Designing a minibinder against an Alistipes DUF4377 protein

A tyrosine on one of the target's strands lies against both helices of the starting binder, in a site that also includes two tryptophans, a leucine and several acidic residues. The target is a DUF4377 domain-containing protein from Alistipes, possibly just one domain of it. All structures and outcomes here are computed, so experiments might tell a different story.

Target sequence: MGIRVLIMLFACGATLSGCDNDRERTIFLTIASVRPADRQELYYSSGETSWKPLYICKRGSEEWEIWSAWNPIHGFDERYEEGYEYRIEVAHRTIAYDNNVADANPDTYRLVRIVSKIKKTSEGIPAHFLPEE

Starting binder, 87 residues: SSRKERYRLVFDGRVYEADTVEDLAKIIADILVNELGYSESSLPYTINRMLFEIREAQRILRNPVYKSFVLKGRKGKLKRISILALQ

Co-folded model of the target and the binder:
Amino acid sequence: MGIRVLIMLFACGATLSGCDNDRERTIFLTIASVRPADRQELYYSSGETSWKPLYICKRGSEEWEIWSAWNPIHGFDERYEEGYEYRIEVAHRTIAYDNNVADANPDTYRLVRIVSKIKKTSEGIPAHFLPEE
Amino acid sequence: SSRKERYRLVFDGRVYEADTVEDLAKIIADILVNELGYSESSLPYTINRMLFEIREAQRILRNPVYKSFVLKGRKGKLKRISILALQ
Repeated sequence: MGIRVLIMLFACGATLSGCDNDRERTIFLTIASVRPADRQELYYSSGETSWKPLYICKRGSEEWEIWSAWNPIHGFDERYEEGYEYRIEVAHRTIAYDNNVADANPDTYRLVRIVSKIKKTSEGIPAHFLPEE
Repeated sequence: SSRKERYRLVFDGRVYEADTVEDLAKIIADILVNELGYSESSLPYTINRMLFEIREAQRILRNPVYKSFVLKGRKGKLKRISILALQ
């Protein structure tokens, strides 16, 4: 019988910006020219529900993923036009280490600027994100 | 022409049914508050994550989809919510 051994190795020397109370970093996202077949997601807050748009996005050369509406990119929804692929600069702020006791979402995302907006059909989107047929 | 997103939720041996994802969210909220001791301020994170995971599974597996969630309840006891999403 095999013994499962869990080994965790952390690379020493990988450092993030070390500001304590207020961690804000810039990320760049590519937003696909098409949205998922289920174009919006239910969002629950304060005893109420609403429908928020979904996007297909990727970071750098990573694979396409659905960007969840529970992490909205403030300022982007009114700028999005289907048929265009975007590269956007986003400020990602992590407000607090509130990870074990309170279930508040510590992350906020804010559109800083649209780096590019190009009319094109995004390539390589997984077929199961898109309408059948 | 009809909305066919039906859900069946099992918690603590009880079965709940919802005809919409909105009703499902409200059932989950009620269980979290009344059965598991969550505060209203903590609900959005938990509920929205659960709904997202169900939707992700629906995109991959097609309907029907079954998802199980292990949640902390009162005094740190682990409780399970199981959801079957029909279409």

Each round makes replacements in the binder and is compared with the template, the best design so far.

1. Binder Glu56 grazes target Ile66, while Arg59 lies against that isoleucine and forms a salt bridge with target Asp38. After Glu56Asp + Arg59Gln, is the binder predicted to attach better? No, far less well, and it has no reliable placement. Glutamine lacks the charge for the salt bridge, a plausible cause, though the shortened residue 56 may contribute.

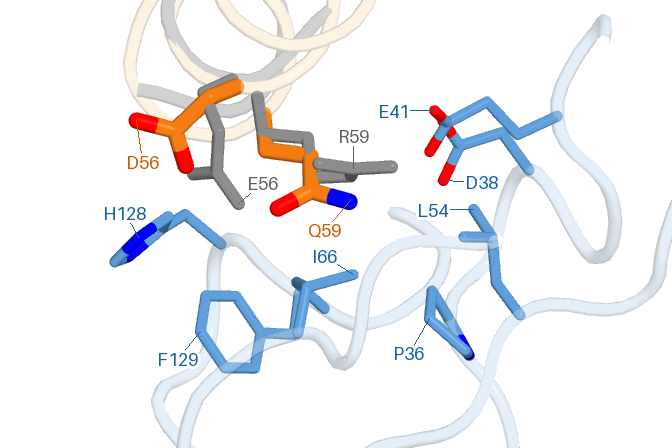
Glu56Asp + Arg59Gln overlaid on the template's pose near target Asp38 and Ile66, with old side chains gray, new ones orange and target residues blue. These views use one predicted model apiece and draw its polar contacts as dashes; the text goes by what most predictions agree on, which may be fewer bonds.

2. Binder Glu22 rests on target Leu42 and Trp51, hydrogen bonding to the latter, and Thr46 just reaches target Asp103. Does Glu22Leu + Thr46Ser help or hurt? It is predicted to hurt, leaving the pose uncertain. Leucine cannot make that hydrogen bond, but its effect is not separable from the serine's.

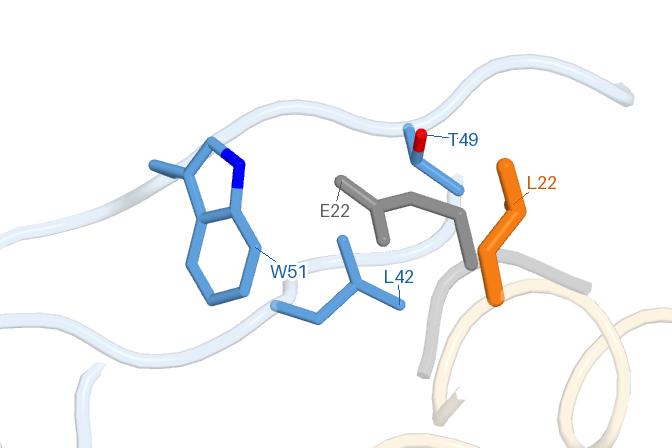
Glu22Leu beside target Leu42, Thr49 and Trp51.

3. Binder Asn48 nestles among target Tyr43, Tyr44 and Trp70 and hydrogen bonds to the Tyr44 backbone, while Arg59 pairs with target Asp38. Would Asn48Trp + Arg59Leu make the binder better? Probably not; it looks far worse in the prediction, with no dependable pose. Tryptophan may crowd the aromatic cluster, and leucine gives up the salt bridge.

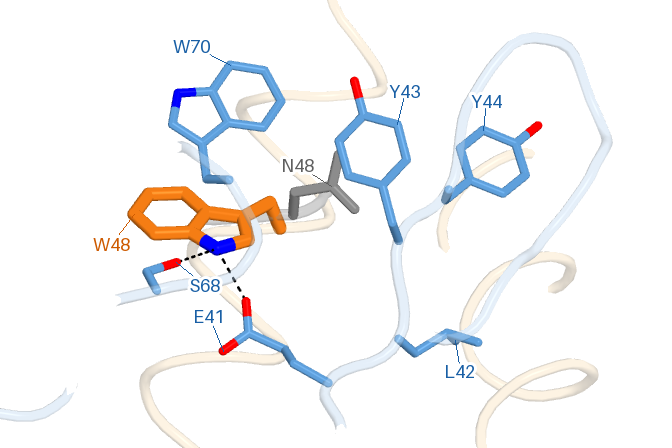
Asn48Trp among target Tyr43, Tyr44 and Trp70.

4. If Asn48Ser alone is introduced among those same three target rings, does predicted binding go down? Yes, it drops, and the binder's position becomes unclear. In this template, the shorter serine may be unable to replace asparagine's backbone hydrogen bond and packing.

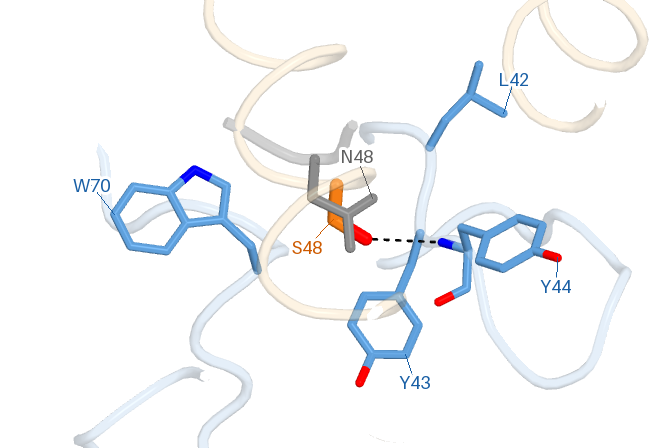
Asn48Ser near target Tyr43, Tyr44 and Trp70.

5. Binder Glu22 meets target Leu42 and Trp51, and Pro44 touches target Ser45. Is predicted binding preserved in the Glu22Arg + Pro44Ala variant? Yes, essentially, but without a gain the template stays. Arg22 keeps Leu42, loses Trp51 and hydrogen bonds to target Thr49, while Ala44 meets target Tyr44. One polar contact may be standing in for another.

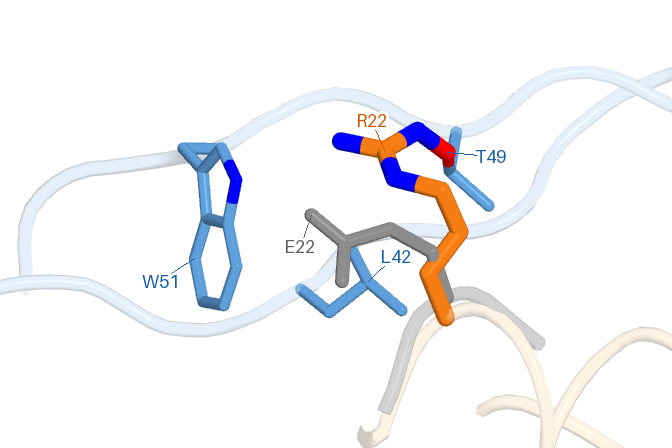
Glu22Arg near target Leu42, Thr49 and Trp51.

6. Glu22Tyr puts a ring where the glutamate hydrogen bonds to target Trp51. Is the binder expected to attach better? No, less well, and no pose is trustworthy. A bulky, rigid ring may fit this spot less easily than a flexible polar chain.

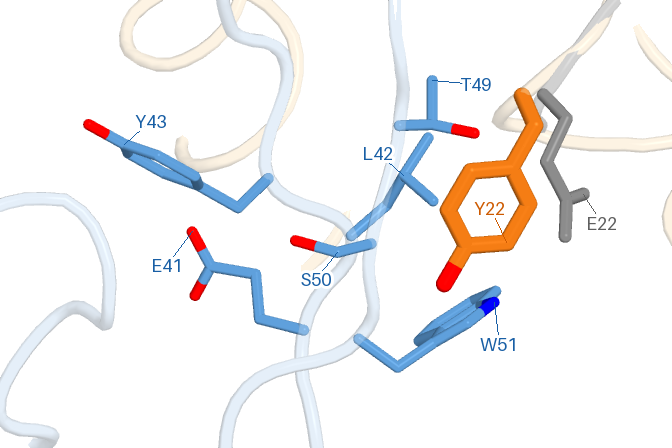
Glu22Tyr overlaid on the template's pose near target Leu42, Thr49 and Trp51.

7. Binder Phe52 sits against target Glu41 and Ser68. Does Phe52Trp help or hurt? Neither, by prediction, so it is not kept. The larger ring also reaches target Ile66 and Trp70, but binder Arg55 loses its packing against target Asp38. The changes may offset each other.

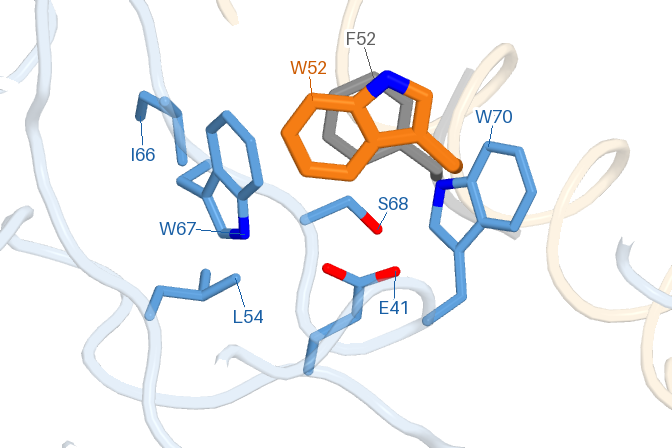
Phe52Trp beside target Glu41, Ile66, Ser68 and Trp70.

8. Binder Leu43 touches target Tyr44, Tyr45 covers target Trp70, Asp103 and Asn105, and Arg55 forms a salt bridge with target Asp38. Would Leu43Met + Tyr45Gln + Arg55Lys improve the binder? Probably not; it is modelled as far worse and cannot be placed reliably. Losing tyrosine's broad ring is a likely suspect, although three contact residues change together.

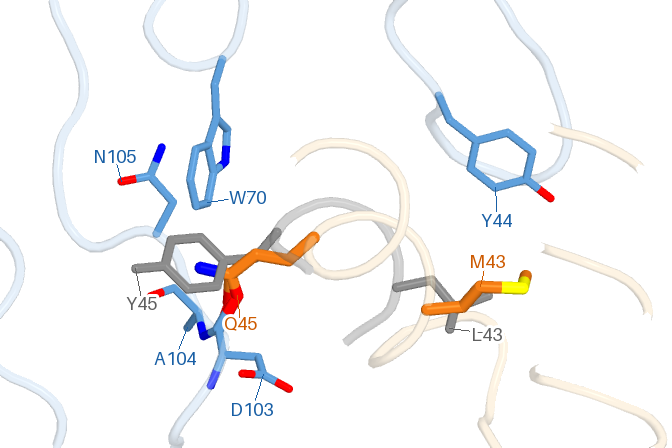
Leu43Met + Tyr45Gln near target Tyr44, Trp70, Asp103 and Asn105.

9. Binder Glu56 only brushes target Ile66. With Glu56Gln, does predicted binding go down? No, it goes up, and this becomes the template. Gln56 makes the same faint contact, and binder Pro44 loses target Ser45, so contacts do not explain the gain. Removing a negative charge may suit the acidic surface around target Asp38 and Glu41.

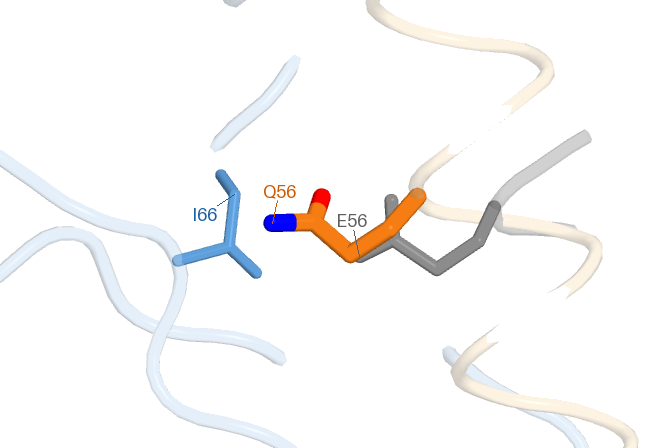
Glu56Gln beside target Ile66.

10. Binder Asn48 still meets target Tyr43, Tyr44 and Trp70, whereas binder Tyr66, on a strand, has no lasting target contact. Is predicted binding preserved with Asn48Ser + Tyr66Asn? Preserved and improved, and both are carried forward. Ser48 touches only Trp70, while binder Glu22 gains target Thr49 and Pro44 regains target Ser45. Asn48's hydrogen bond thus appears dispensable here. The contrast with round 4 could come from Asn66, the inherited Gln56, or both.

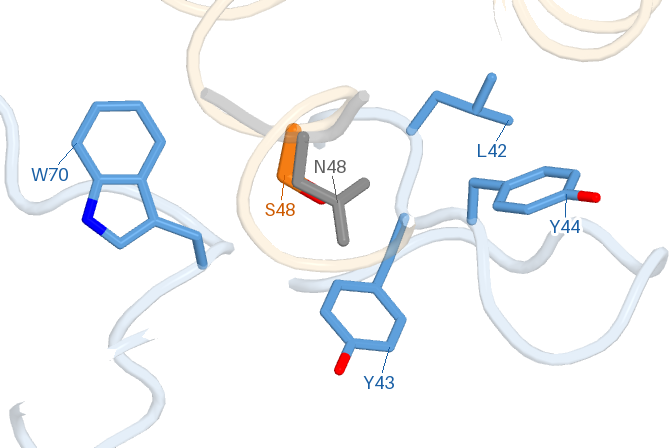
Asn48Ser shown with target Leu42, Tyr43, Tyr44 and Trp70.

11. Binder Tyr7, on the first strand, makes no steady contact with the target. After Tyr7Phe, is the binder predicted to attach better? Yes, and the replacement is kept. Phe7 also stays off the target, and binder Arg55 loses its salt bridge with target Asp38. The interface offers no explanation; dropping the hydroxyl may benefit the binder's own fold.

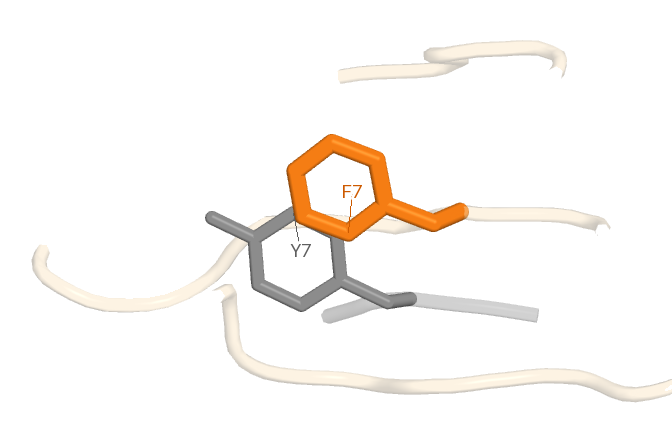
Tyr7Phe, with no target residue close enough to draw.

12. Binder Ile28 has no regular target partner, while Tyr45 now spans target Trp70 and the loop from Asp103 to Pro106. Does Ile28Val + Tyr45Leu help or hurt? It hurts predicted binding. Val28 remains out of contact, and Leu45 only skims Asp103 and Asn105. Leucine probably cannot cover what the flat ring does, though the valine may also matter.

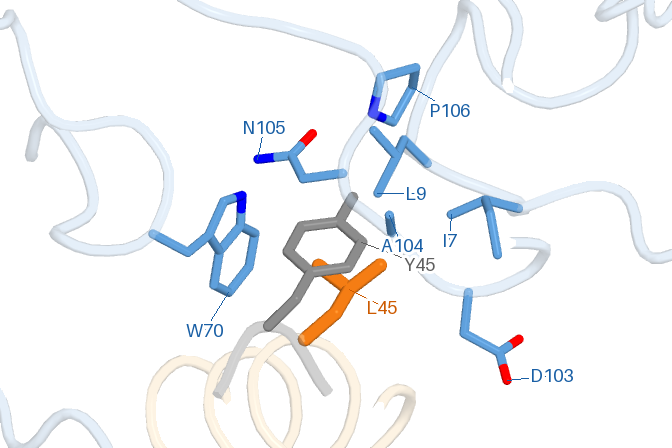
Tyr45Leu beside target Trp70 and the Asp103 to Pro106 loop.

13. Binder Ala29 lies against target Tyr44, and Pro44 against target Tyr43, Tyr44 and Ser45. Would Ala29Trp + Pro44Ile make the binder better? Probably not; the prediction is far worse, with no credible pose. Both add bulk around target Tyr44, and either might keep the helices from settling against it.

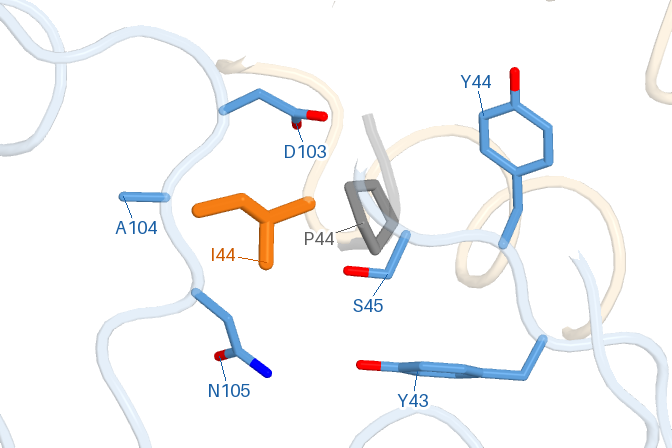
Pro44Ile near target Tyr43, Tyr44 and Ser45.

14. Binder Ser48 touches target Trp70, Phe52 meets target Glu41, Ile66 and Ser68, and Leu78 has no steady target contact. With Ser48Val + Phe52Lys + Leu78Ile, does predicted binding go down? Yes, it drops steeply, and the pose is in doubt. Lysine removes an aromatic face and branched valine may sit awkwardly by Trp70, but no single cause is isolated.

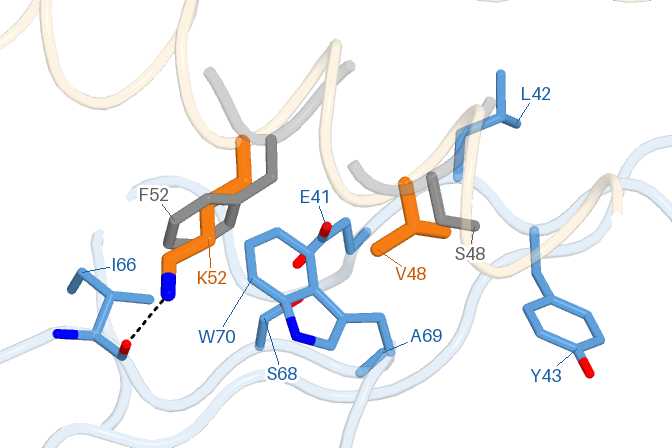
Ser48Val + Phe52Lys near target Glu41, Ile66, Ser68 and Trp70.

15. Binder Val21 leans on target Leu42 and Trp51. Is predicted binding preserved in the Val21Ala variant? No, it is greatly reduced. Ala21 loses Trp51 and hardly reaches Leu42, suggesting that in this template a lone methyl group leaves the hydrophobic patch underfilled.

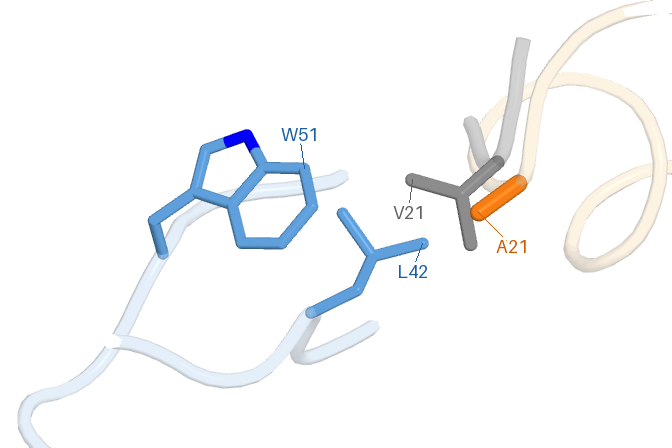
Val21Ala beside target Leu42 and Trp51.

16. Binder Glu22 contacts target Leu42, Thr49 and Trp51, and Arg59 still meets target Asp38 and Ile66. After Glu22Arg + Arg59Asn, is the binder expected to attach better? No, far less well, with no convincing placement. Arg22 was tolerated in round 5, so suspicion falls on the lost salt bridge, though the background has since changed.

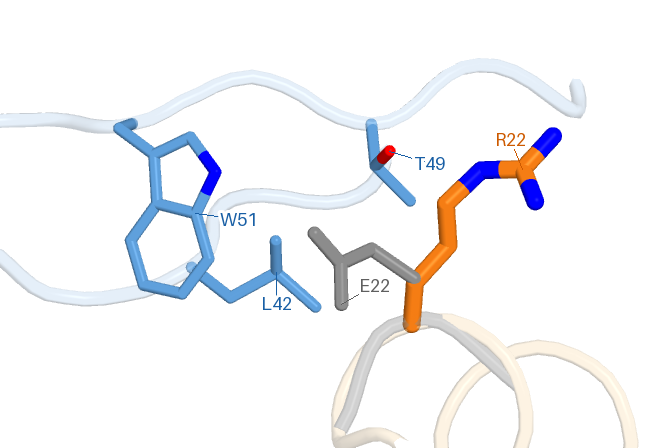
Glu22Arg overlaid on the template's pose near target Leu42, Thr49 and Trp51.

17. Binder Val21 touches target Leu42 and Trp51, binder Leu51 also touches Leu42, and Leu36 has no stable target contact. Does Val21Ala + Leu36Phe + Leu51Phe help or hurt? It is predicted to help, and all three are kept. The pose shifts: Ala21 now reaches both Leu42 and Trp51, Phe51 meets target Glu41 and Leu42, and Phe36 stays off the target. Binder Phe52 trades Glu41 for target Trp70, and Arg55 forms a salt bridge with Glu41. The phenylalanines may reseat the binder so that alanine suffices, but neither is tested alone.

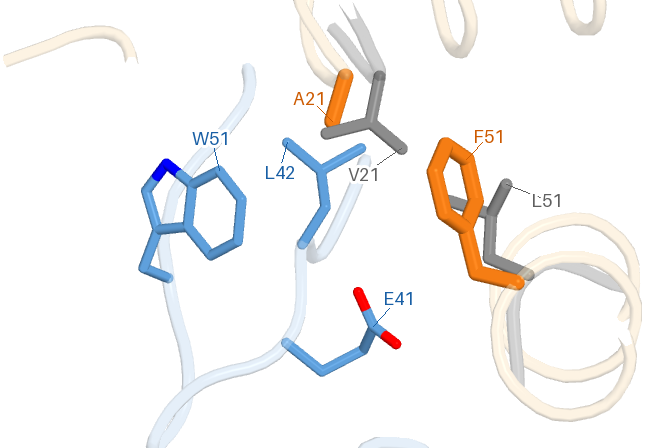
Val21Ala + Leu51Phe near target Glu41, Leu42 and Trp51.

The best design is that of round 17, carrying Tyr7Phe + Val21Ala + Leu36Phe + Asn48Ser + Leu51Phe + Glu56Gln + Tyr66Asn. It is predicted to bind far better than the start, with a confidently modelled interface.

Final binder: SSRKERFRLVFDGRVYEADTAEDLAKIIADILVNEFGYSESSLPYTISRMFFEIRQAQRILRNPVNKSFVLKGRKGKLKRISILALQ

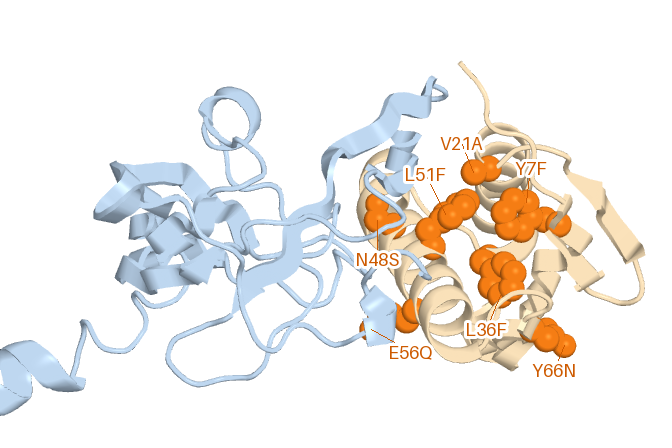
The final complex, with the target pale blue, the binder pale orange and side chains that differ from the start as orange spheres.

The predictions favor a binder that surrounds target Tyr44 with compact nonpolar side chains, here Ala25, Ala29, Leu43, Pro44 and Ile47. Target Leu42 and Trp51 suit hydrophobic packing from binder positions 21 and 51, with a flexible polar residue such as glutamate at 22. Around target Trp70, they favor aromatic rings at binder 45 and 52 and a small polar residue at 48. The target's acidic Glu41, Asp38 and Glu132 pair with binder arginines 55, 59 and 62, and neutral glutamine is preferred to glutamate at 56.

They disfavor variants that add bulk against target Tyr44, put leucine or tyrosine at binder 22, remove the rings at 45 or 52, or give up Arg59, although most of this evidence comes from combined replacements. Ala21 and Ser48 are favored only alongside other changes, so shrinking either position needs judging in the context of the whole binder.